The target is a DUF503 domain-containing protein from Desulfonatronospira.

Target sequence: MMVGTLYINIRLHGITSLKAKRKISSSLKQKLKNKFNLAVAEIGSENSLDHLEIAMVTLANDKLRVEEILNKALQMVEAMSTDDLQEVKIEVF

Starting minibinder: VDWDDIRDEYEDYVEDKVRERMRGGDSLSSRAKVRAIAMIVLEAGRDFVERYEEENGEEISLDDEEFVDLLQDAFERAMRRLLRNQ

Predicted complex (target, then binder):
Amino acid sequence: MMVGTLYINIRLHGITSLKAKRKISSSLKQKLKNKFNLAVAEIGSENSLDHLEIAMVTLANDKLRVEEILNKALQMVEAMSTDDLQEVKIEVF
Amino acid sequence: VDWDDIRDEYEDYVEDKVRERMRGGDSLSSRAKVRAIAMIVLEAGRDFVERYEEENGEEISLDDEEFVDLLQDAFERAMRRLLRNQ
């Protein structure tokens, strides 16, 4: 059993209310959970209109499977966001 | 295996471990918090499985889909708890 984490910091543009940000965050989290076997949560910067920080966790039998899931999830985030991914970190342990 | 009973016990166990090990951890970066909580969830999961199997004589596979779901839910709950201070 291996655990992998994917941390992403997304710079947002044109977001003028926390309600609008939460709608974006909720939509992204739901799509990720529907597509992949992973846990996802918004972390830090919840009151920021300029950044969305999210973390994902998945568990699988081996490191390659964990990395496959997280890389596909990252590709989905990149495809869904026209904004800058300012930080991306995958860790497996 | 009664997954509803296991879920309640496991979530309480993880919450206690997170509270204990994250004491004074508010200064940690978001990445460091994510890593720490993920490790606590996994370690608590392994410890819980060992105790459950010893007490009940039933085996739980660490890659069982229901158990993996429990670990993932515990991670989300722990992360939401960290955000409550915002």

Every structure and binding effect described here is a computed prediction, and none has been measured.

## Candidate 1

Q: What does L42Y, in the binder's second helix, do to predicted affinity for the target?

A: It raises it greatly. The binder's Leu42 touches only the target's Val3, whereas Tyr42 also reaches Met1 and Leu59. The larger aromatic side chain probably covers this hydrophobic patch more fully. Elsewhere, the binder's Ser30 gains a hydrogen bond to the target's Glu53. This design becomes the baseline.

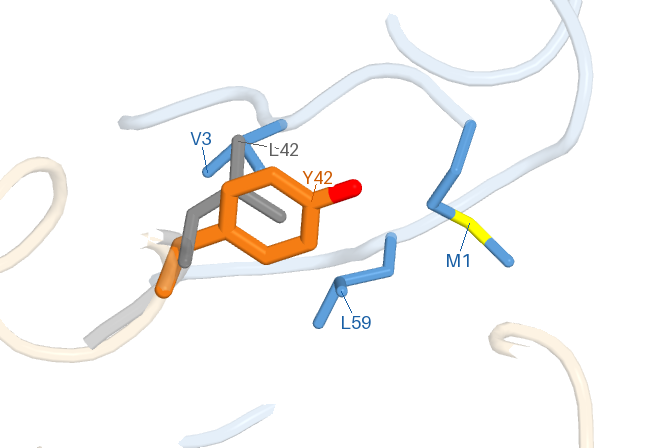
L42Y beside the target's Met1, Val3 and Leu59, with the old side chain gray, the new one orange and target residues blue. Here and below, any dashes link polar atoms that lie close in one sampled model; the discussion ignores those that don't recur across predictions.

## Candidate 2

Q: Is E76I+Q86Y predicted to improve on the baseline?

A: No, it is a step backward. In the binder's third helix, Glu76 forms a salt bridge with the target's Lys33 and a hydrogen bond to the Val40 backbone. Isoleucine can make neither and only rests against Ala39. At the binder's tail, Tyr86 trades contact with the target's Gly44 for a graze of Glu46. The lost polar bonds are the likelier cause, though the changes are not separated.

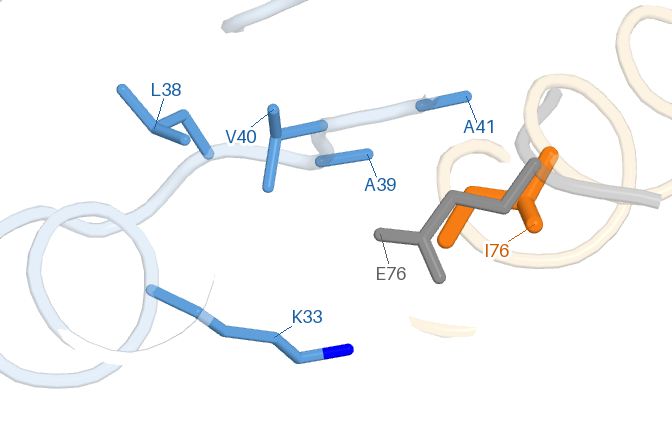
E76I near the target's Lys33, Ala39 and Val40.

## Candidate 3

Q: Hypothetically, would R84L make binding worse or better?

A: Worse, by prediction. Arg84, in the binder's tail, has no steady contact here, while leucine settles against the target's Glu42 and Ile43. Even so, the binder's Ser30 loses its hydrogen bond, and removing a positive charge near the target's acidic Glu42 and Glu46 may cost more than the packing returns.

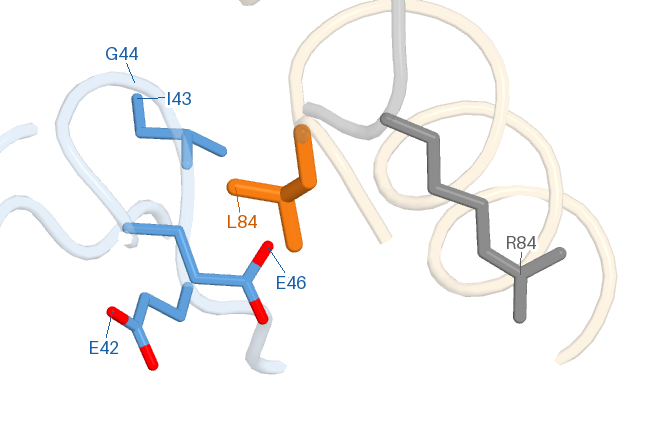
R84L near the target's Glu42, Ile43 and Glu46, with the old binder laid onto the new pose.

## Candidate 4

Q: Can you tell me what R35A+L62Y+E76Q does to expected affinity?

A: It lowers it sharply, and the binder cannot be placed reliably, so the new contacts are unknown. The changes remove the charges that pair the binder's Arg35 and Glu76 with the target's Glu91 and Lys33, and enlarge a loop residue that only brushes the target's Met1. Losing both salt bridges is a plausible explanation, but no single change can be blamed.

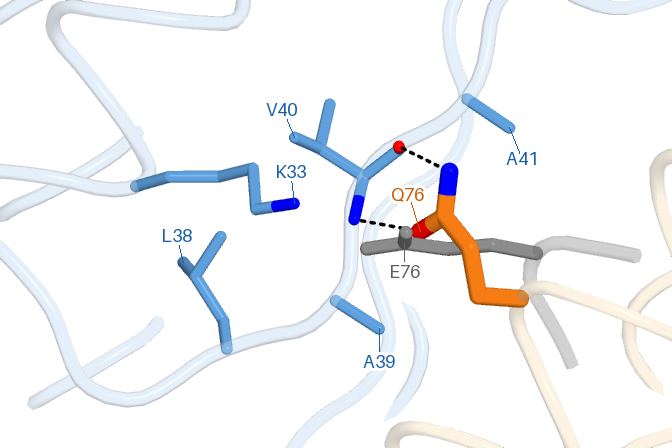
E76Q with the target's Lys33, Ala39 and Val40.

## Candidate 5

Q: Would you say whether V1I is predicted to be an improvement?

A: It is not; it fares worse. Neither valine nor isoleucine at the binder's N-terminus steadily touches the target, and the contacts do not explain the decline.

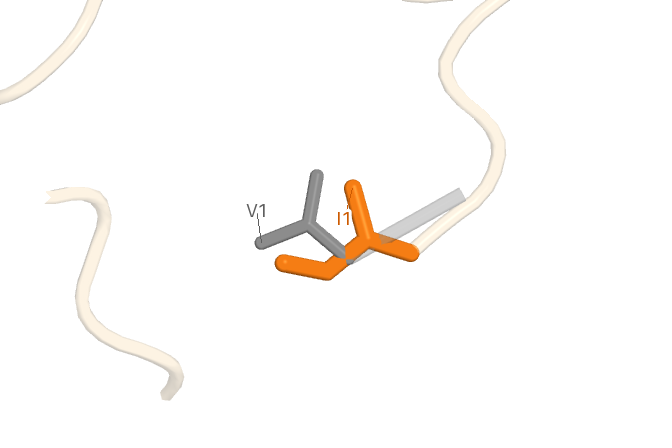
V1I, with no target residue close enough to draw.

## Candidate 6

Q: Would E76W leave modelled binding worse or better?

A: Much worse, with no trustworthy placement of the binder. Tryptophan is bulky and uncharged, so it cannot reproduce Glu76's pairing with the target's Lys33 and may crowd the strand at Val40. Made alone, this change strengthens the case that the site favors glutamate.

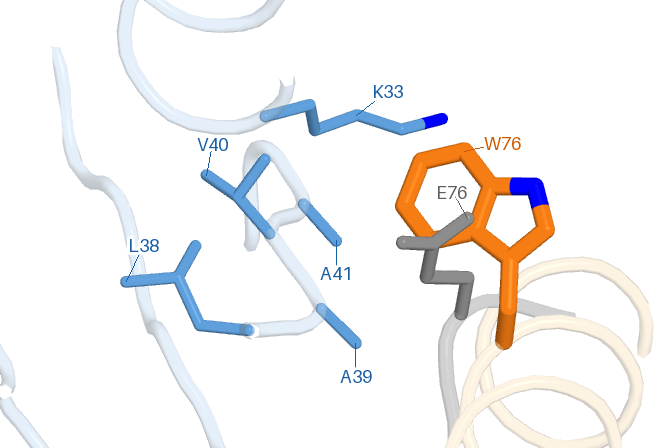
E76W with the target's Lys33, Ala39 and Val40.

## Candidate 7

Q: What does R35Y do to computed affinity?

A: It lowers it greatly. Tyr35, in the binder's second helix, lies against the target's Phe93 but gives up arginine's salt bridge with Glu91. The binder's Ser30 and Glu76 also lose their hydrogen bonds. An aromatic contact seems a poor substitute for a long, positive side chain beside this glutamate.

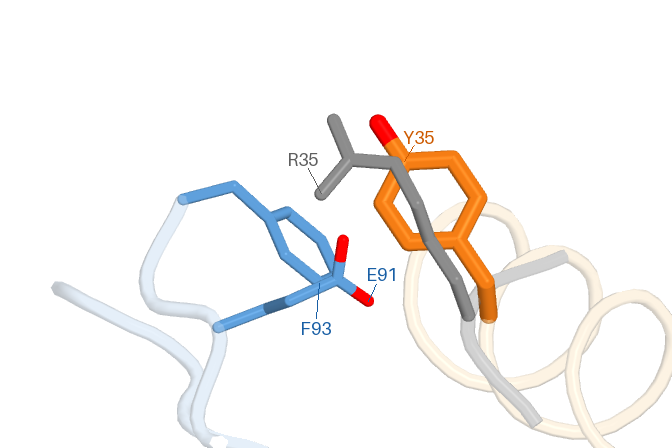
R35Y beside the target's Glu91 and Phe93.

## Candidate 8

Q: Is the D69Q variant predicted to beat the baseline?

A: No, they are roughly equal. Position 69 is in the binder's third helix, but neither side chain engages the target, which may be why the charge matters little. The baseline stays.

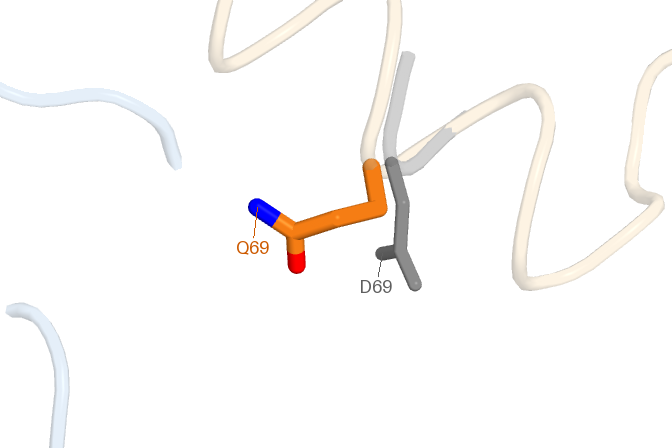
D69Q, with no target residue within drawing range.

## Candidate 9

Q: Hypothetically, would L71H+F75Y+L83R make binding worse or better?

A: Neither, in the prediction. Along the binder's third helix, His71 meets the target's Leu59 more fully than leucine does, while Tyr75 keeps Ala39 and Val57 but loses Ala55. Arg83 gives up the target's Ile43 and forms salt bridges with Glu42 and Glu46. Gains and losses may cancel, and these changes are not kept.

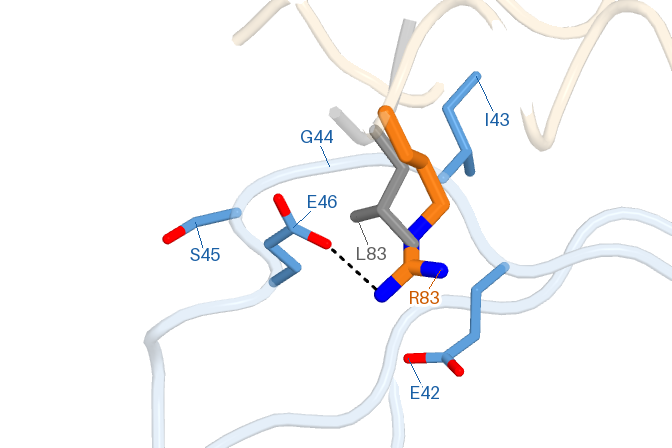
L83R beside the target's Glu42, Ile43 and Glu46.

## Candidate 10

Q: Tell me, what does M39Q+Q72F+Q86L do to predicted affinity?

A: It raises it. The binder's Phe72 gives up glutamine's hydrogen bond to the target's Asn37, but spreads across Asn37, Leu38, Ala39, Thr58 and Leu59. Its Gln39 touches the target's Phe93 as methionine does, and its Leu86 lets go of Gly44. A broad ring on a largely nonpolar patch is the most plausible gain, though it is not tested alone. All three changes enter the baseline.

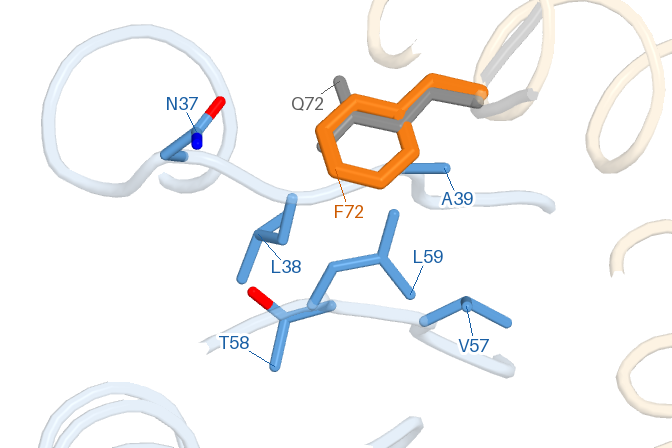
Q72F against the target's Asn37, Leu38, Ala39, Thr58 and Leu59.

## Candidate 11

Q: Is V34I expected to be an improvement?

A: No, it is about level. In the binder's second helix, Ile34 keeps valine's contacts with the target's Thr5 and Ala55 and adds Tyr7 and Ile43. However, the binder's Ser30 loses Tyr7 and Glu53, so the extra bulk may simply redistribute contact. Valine stays.

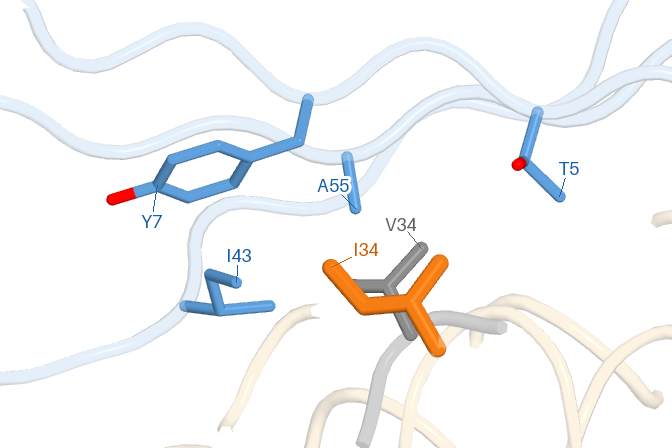
V34I among the target's Thr5, Tyr7, Ile43 and Ala55.

## Candidate 12

Q: Would L71M+F72L+F75A make computed binding worse or better?

A: Neither. The binder's Ala75 only grazes the target's Ala39, abandoning phenylalanine's contacts with Ala55 and Val57. Meanwhile the binder's Leu72 and Ala38 reach that same Val57, and its Met71 leans on Leu59. Neighbors appear to compensate for the missing rings, and the baseline is unchanged.

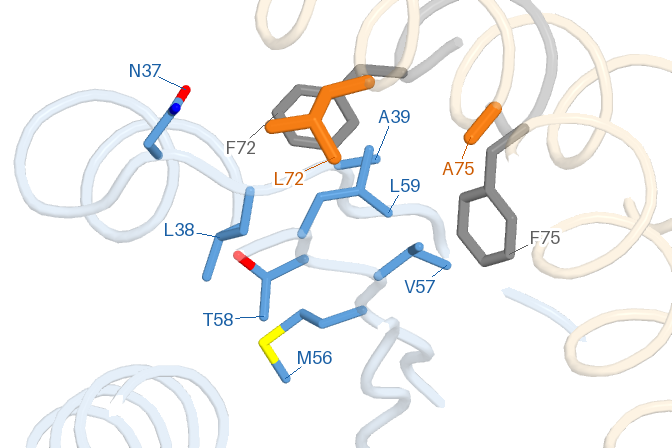
F72L and F75A near the target's Ala39, Val57 and Leu59.

## Candidate 13

Q: What does Y42L+M79E do to modelled affinity?

A: It lowers it steeply. Returning the binder's position 42 to leucine loses the target's Leu59 and undoes the gain of candidate 1. In the third helix, Glu79 keeps the target's Ala41 but loses methionine's contact with Ile43, placing a charge on a nonpolar spot near the acidic Glu42. Both may hurt, but only the reversal has separate evidence.

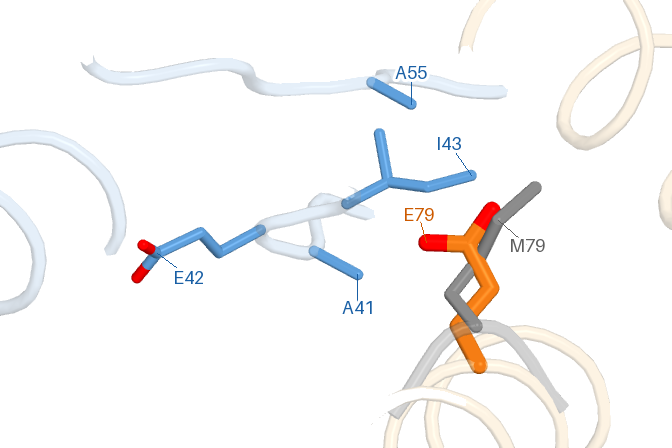
M79E beside the target's Ala41, Glu42 and Ile43.

## Candidate 14

Q: Would you let me know whether F75L+L83K is predicted to improve on the baseline?

A: It does not; it falls behind. The binder's Leu75 loses the target's Ala55, while its Lys83 keeps Ile43, reaches Glu46 and forms a salt bridge with Glu42. The binder's Ser30 also loses its hydrogen bond. Similar losses are tolerated in candidate 12, so the contacts leave the cause unclear.

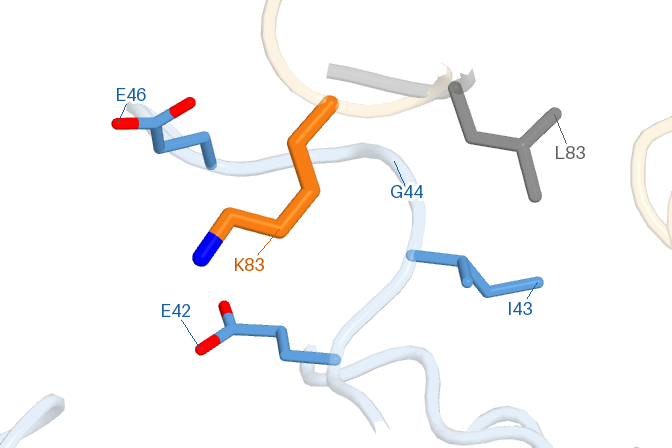
L83K beside the target's Glu42, Ile43 and Glu46.

## Candidate 15

Q: Hypothetically, would E50R+R80E make binding worse or better?

A: Better, according to the prediction. These opposite charge reversals sit in the binder's second and third helices, and neither position steadily contacts the target before or after. An effect on the binder's own electrostatics is possible, but the contacts offer no explanation. Both changes join the baseline.

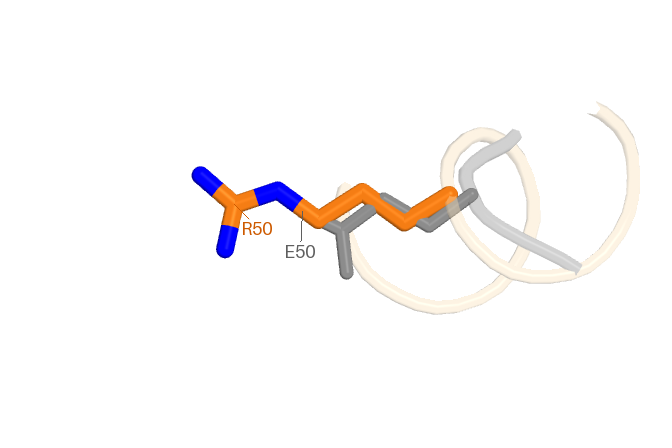
E50R, with no target residue near enough to show.

## Candidate 16

Q: Can you tell me what R31A does to predicted affinity?

A: It raises it. Ala31, in the binder's second helix, loses arginine's salt bridge with the target's Glu87 yet still touches Tyr7 and Lys89. Elsewhere the binder's Phe72 gains the target's Val57, Phe75 gains Met56, and Arg84 pairs with Glu42. Removing a bulky positive group beside Lys89 may let the binder seat better. The change is carried forward.

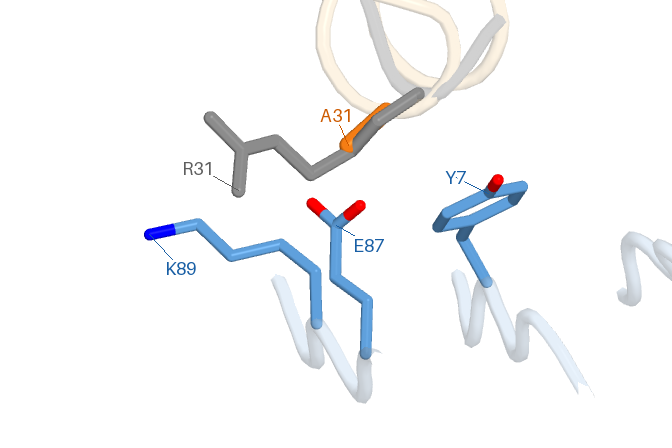
R31A beside the target's Tyr7, Glu87 and Lys89.

## Candidate 17

Q: Is F72L+R84L predicted to be an improvement?

A: No, it is a setback. The binder's Leu72 no longer reaches the target's Val57, Thr58 or Leu59, all of which it touches in candidate 12. Its Leu84 exchanges salt bridges with the target's Glu42 and Glu46 for packing against Glu42 and Ile43. R84L also fares worse alone, so it probably contributes here.

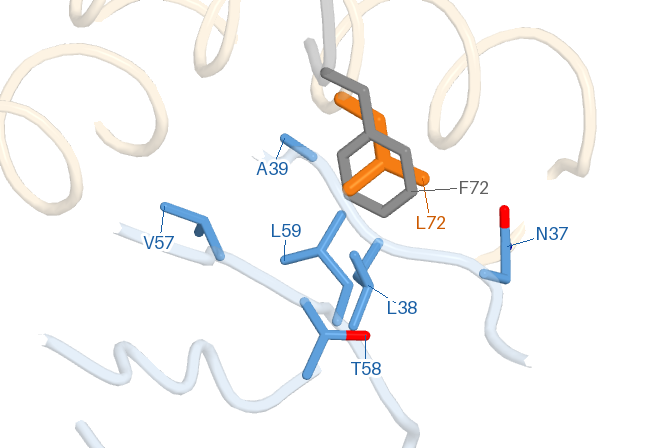
F72L near the target's Asn37, Leu38, Ala39, Val57, Thr58 and Leu59.

## Candidate 18

Q: Would D26E+L62I leave expected binding worse or better?

A: Worse. Both changes are conservative and lie in binder loops. Position 26 stays clear of the target, and position 62 only skims its Met1 either way, so the contacts do not account for the loss.

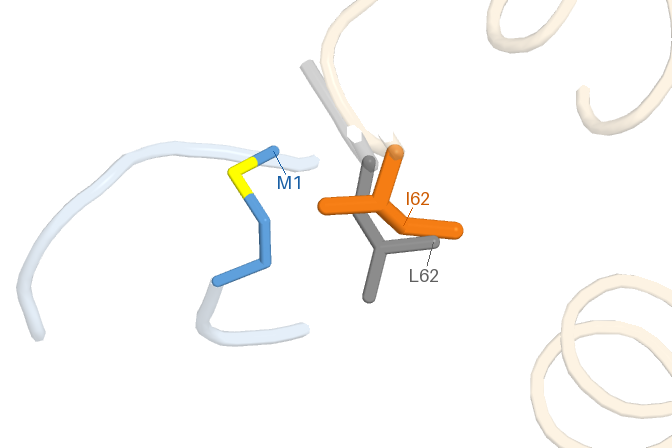
L62I beside the target's Met1.

## What the target favors

The best design is candidate 16, carrying R31A+M39Q+L42Y+E50R+Q72F+R80E+Q86L. It is predicted to bind far better than the starting design, with a confidently modelled interface.

Final sequence: VDWDDIRDEYEDYVEDKVRERMRGGDSLSSAAKVRAIAQIVYEAGRDFVRRYEEENGEEISLDDEEFVDLLFDAFERAMERLLRNL

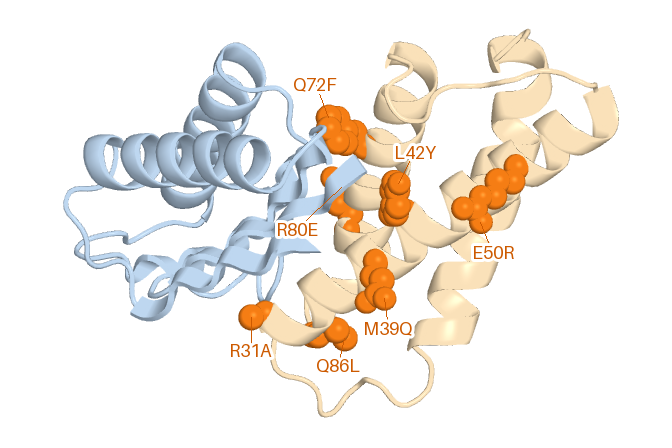
The final complex, with the target pale blue, the binder pale orange and side chains that differ from the start as orange spheres.

The predictions favor a binder whose second and third helices cover the target's strands with hydrophobic side chains. The clearest gain is tyrosine at binder position 42, over the target's Met1, Val3 and Leu59. The binder's Phe72 and Phe75 cover the area around the target's Ala39 and Val57, although smaller residues can be tolerated when neighbors compensate. Its Met79 and Leu83 rest on the target's Ile43, and valine suffices at position 34.

Around that core, the predictions favor particular charges on the binder: Glu76 for the target's Lys33 and Val40 backbone, Arg35 beside Glu91, and Arg84 for Glu42 and Glu46. Binder position 31, next to the target's Lys89, does better with alanine than arginine, despite the lost salt bridge.

They argue against hydrophobic or aromatic replacements at binder positions 35, 76 and 84, against returning 42 to leucine and, less certainly, against a negative charge at 79. New contacts or salt bridges alone do not guarantee a predicted gain.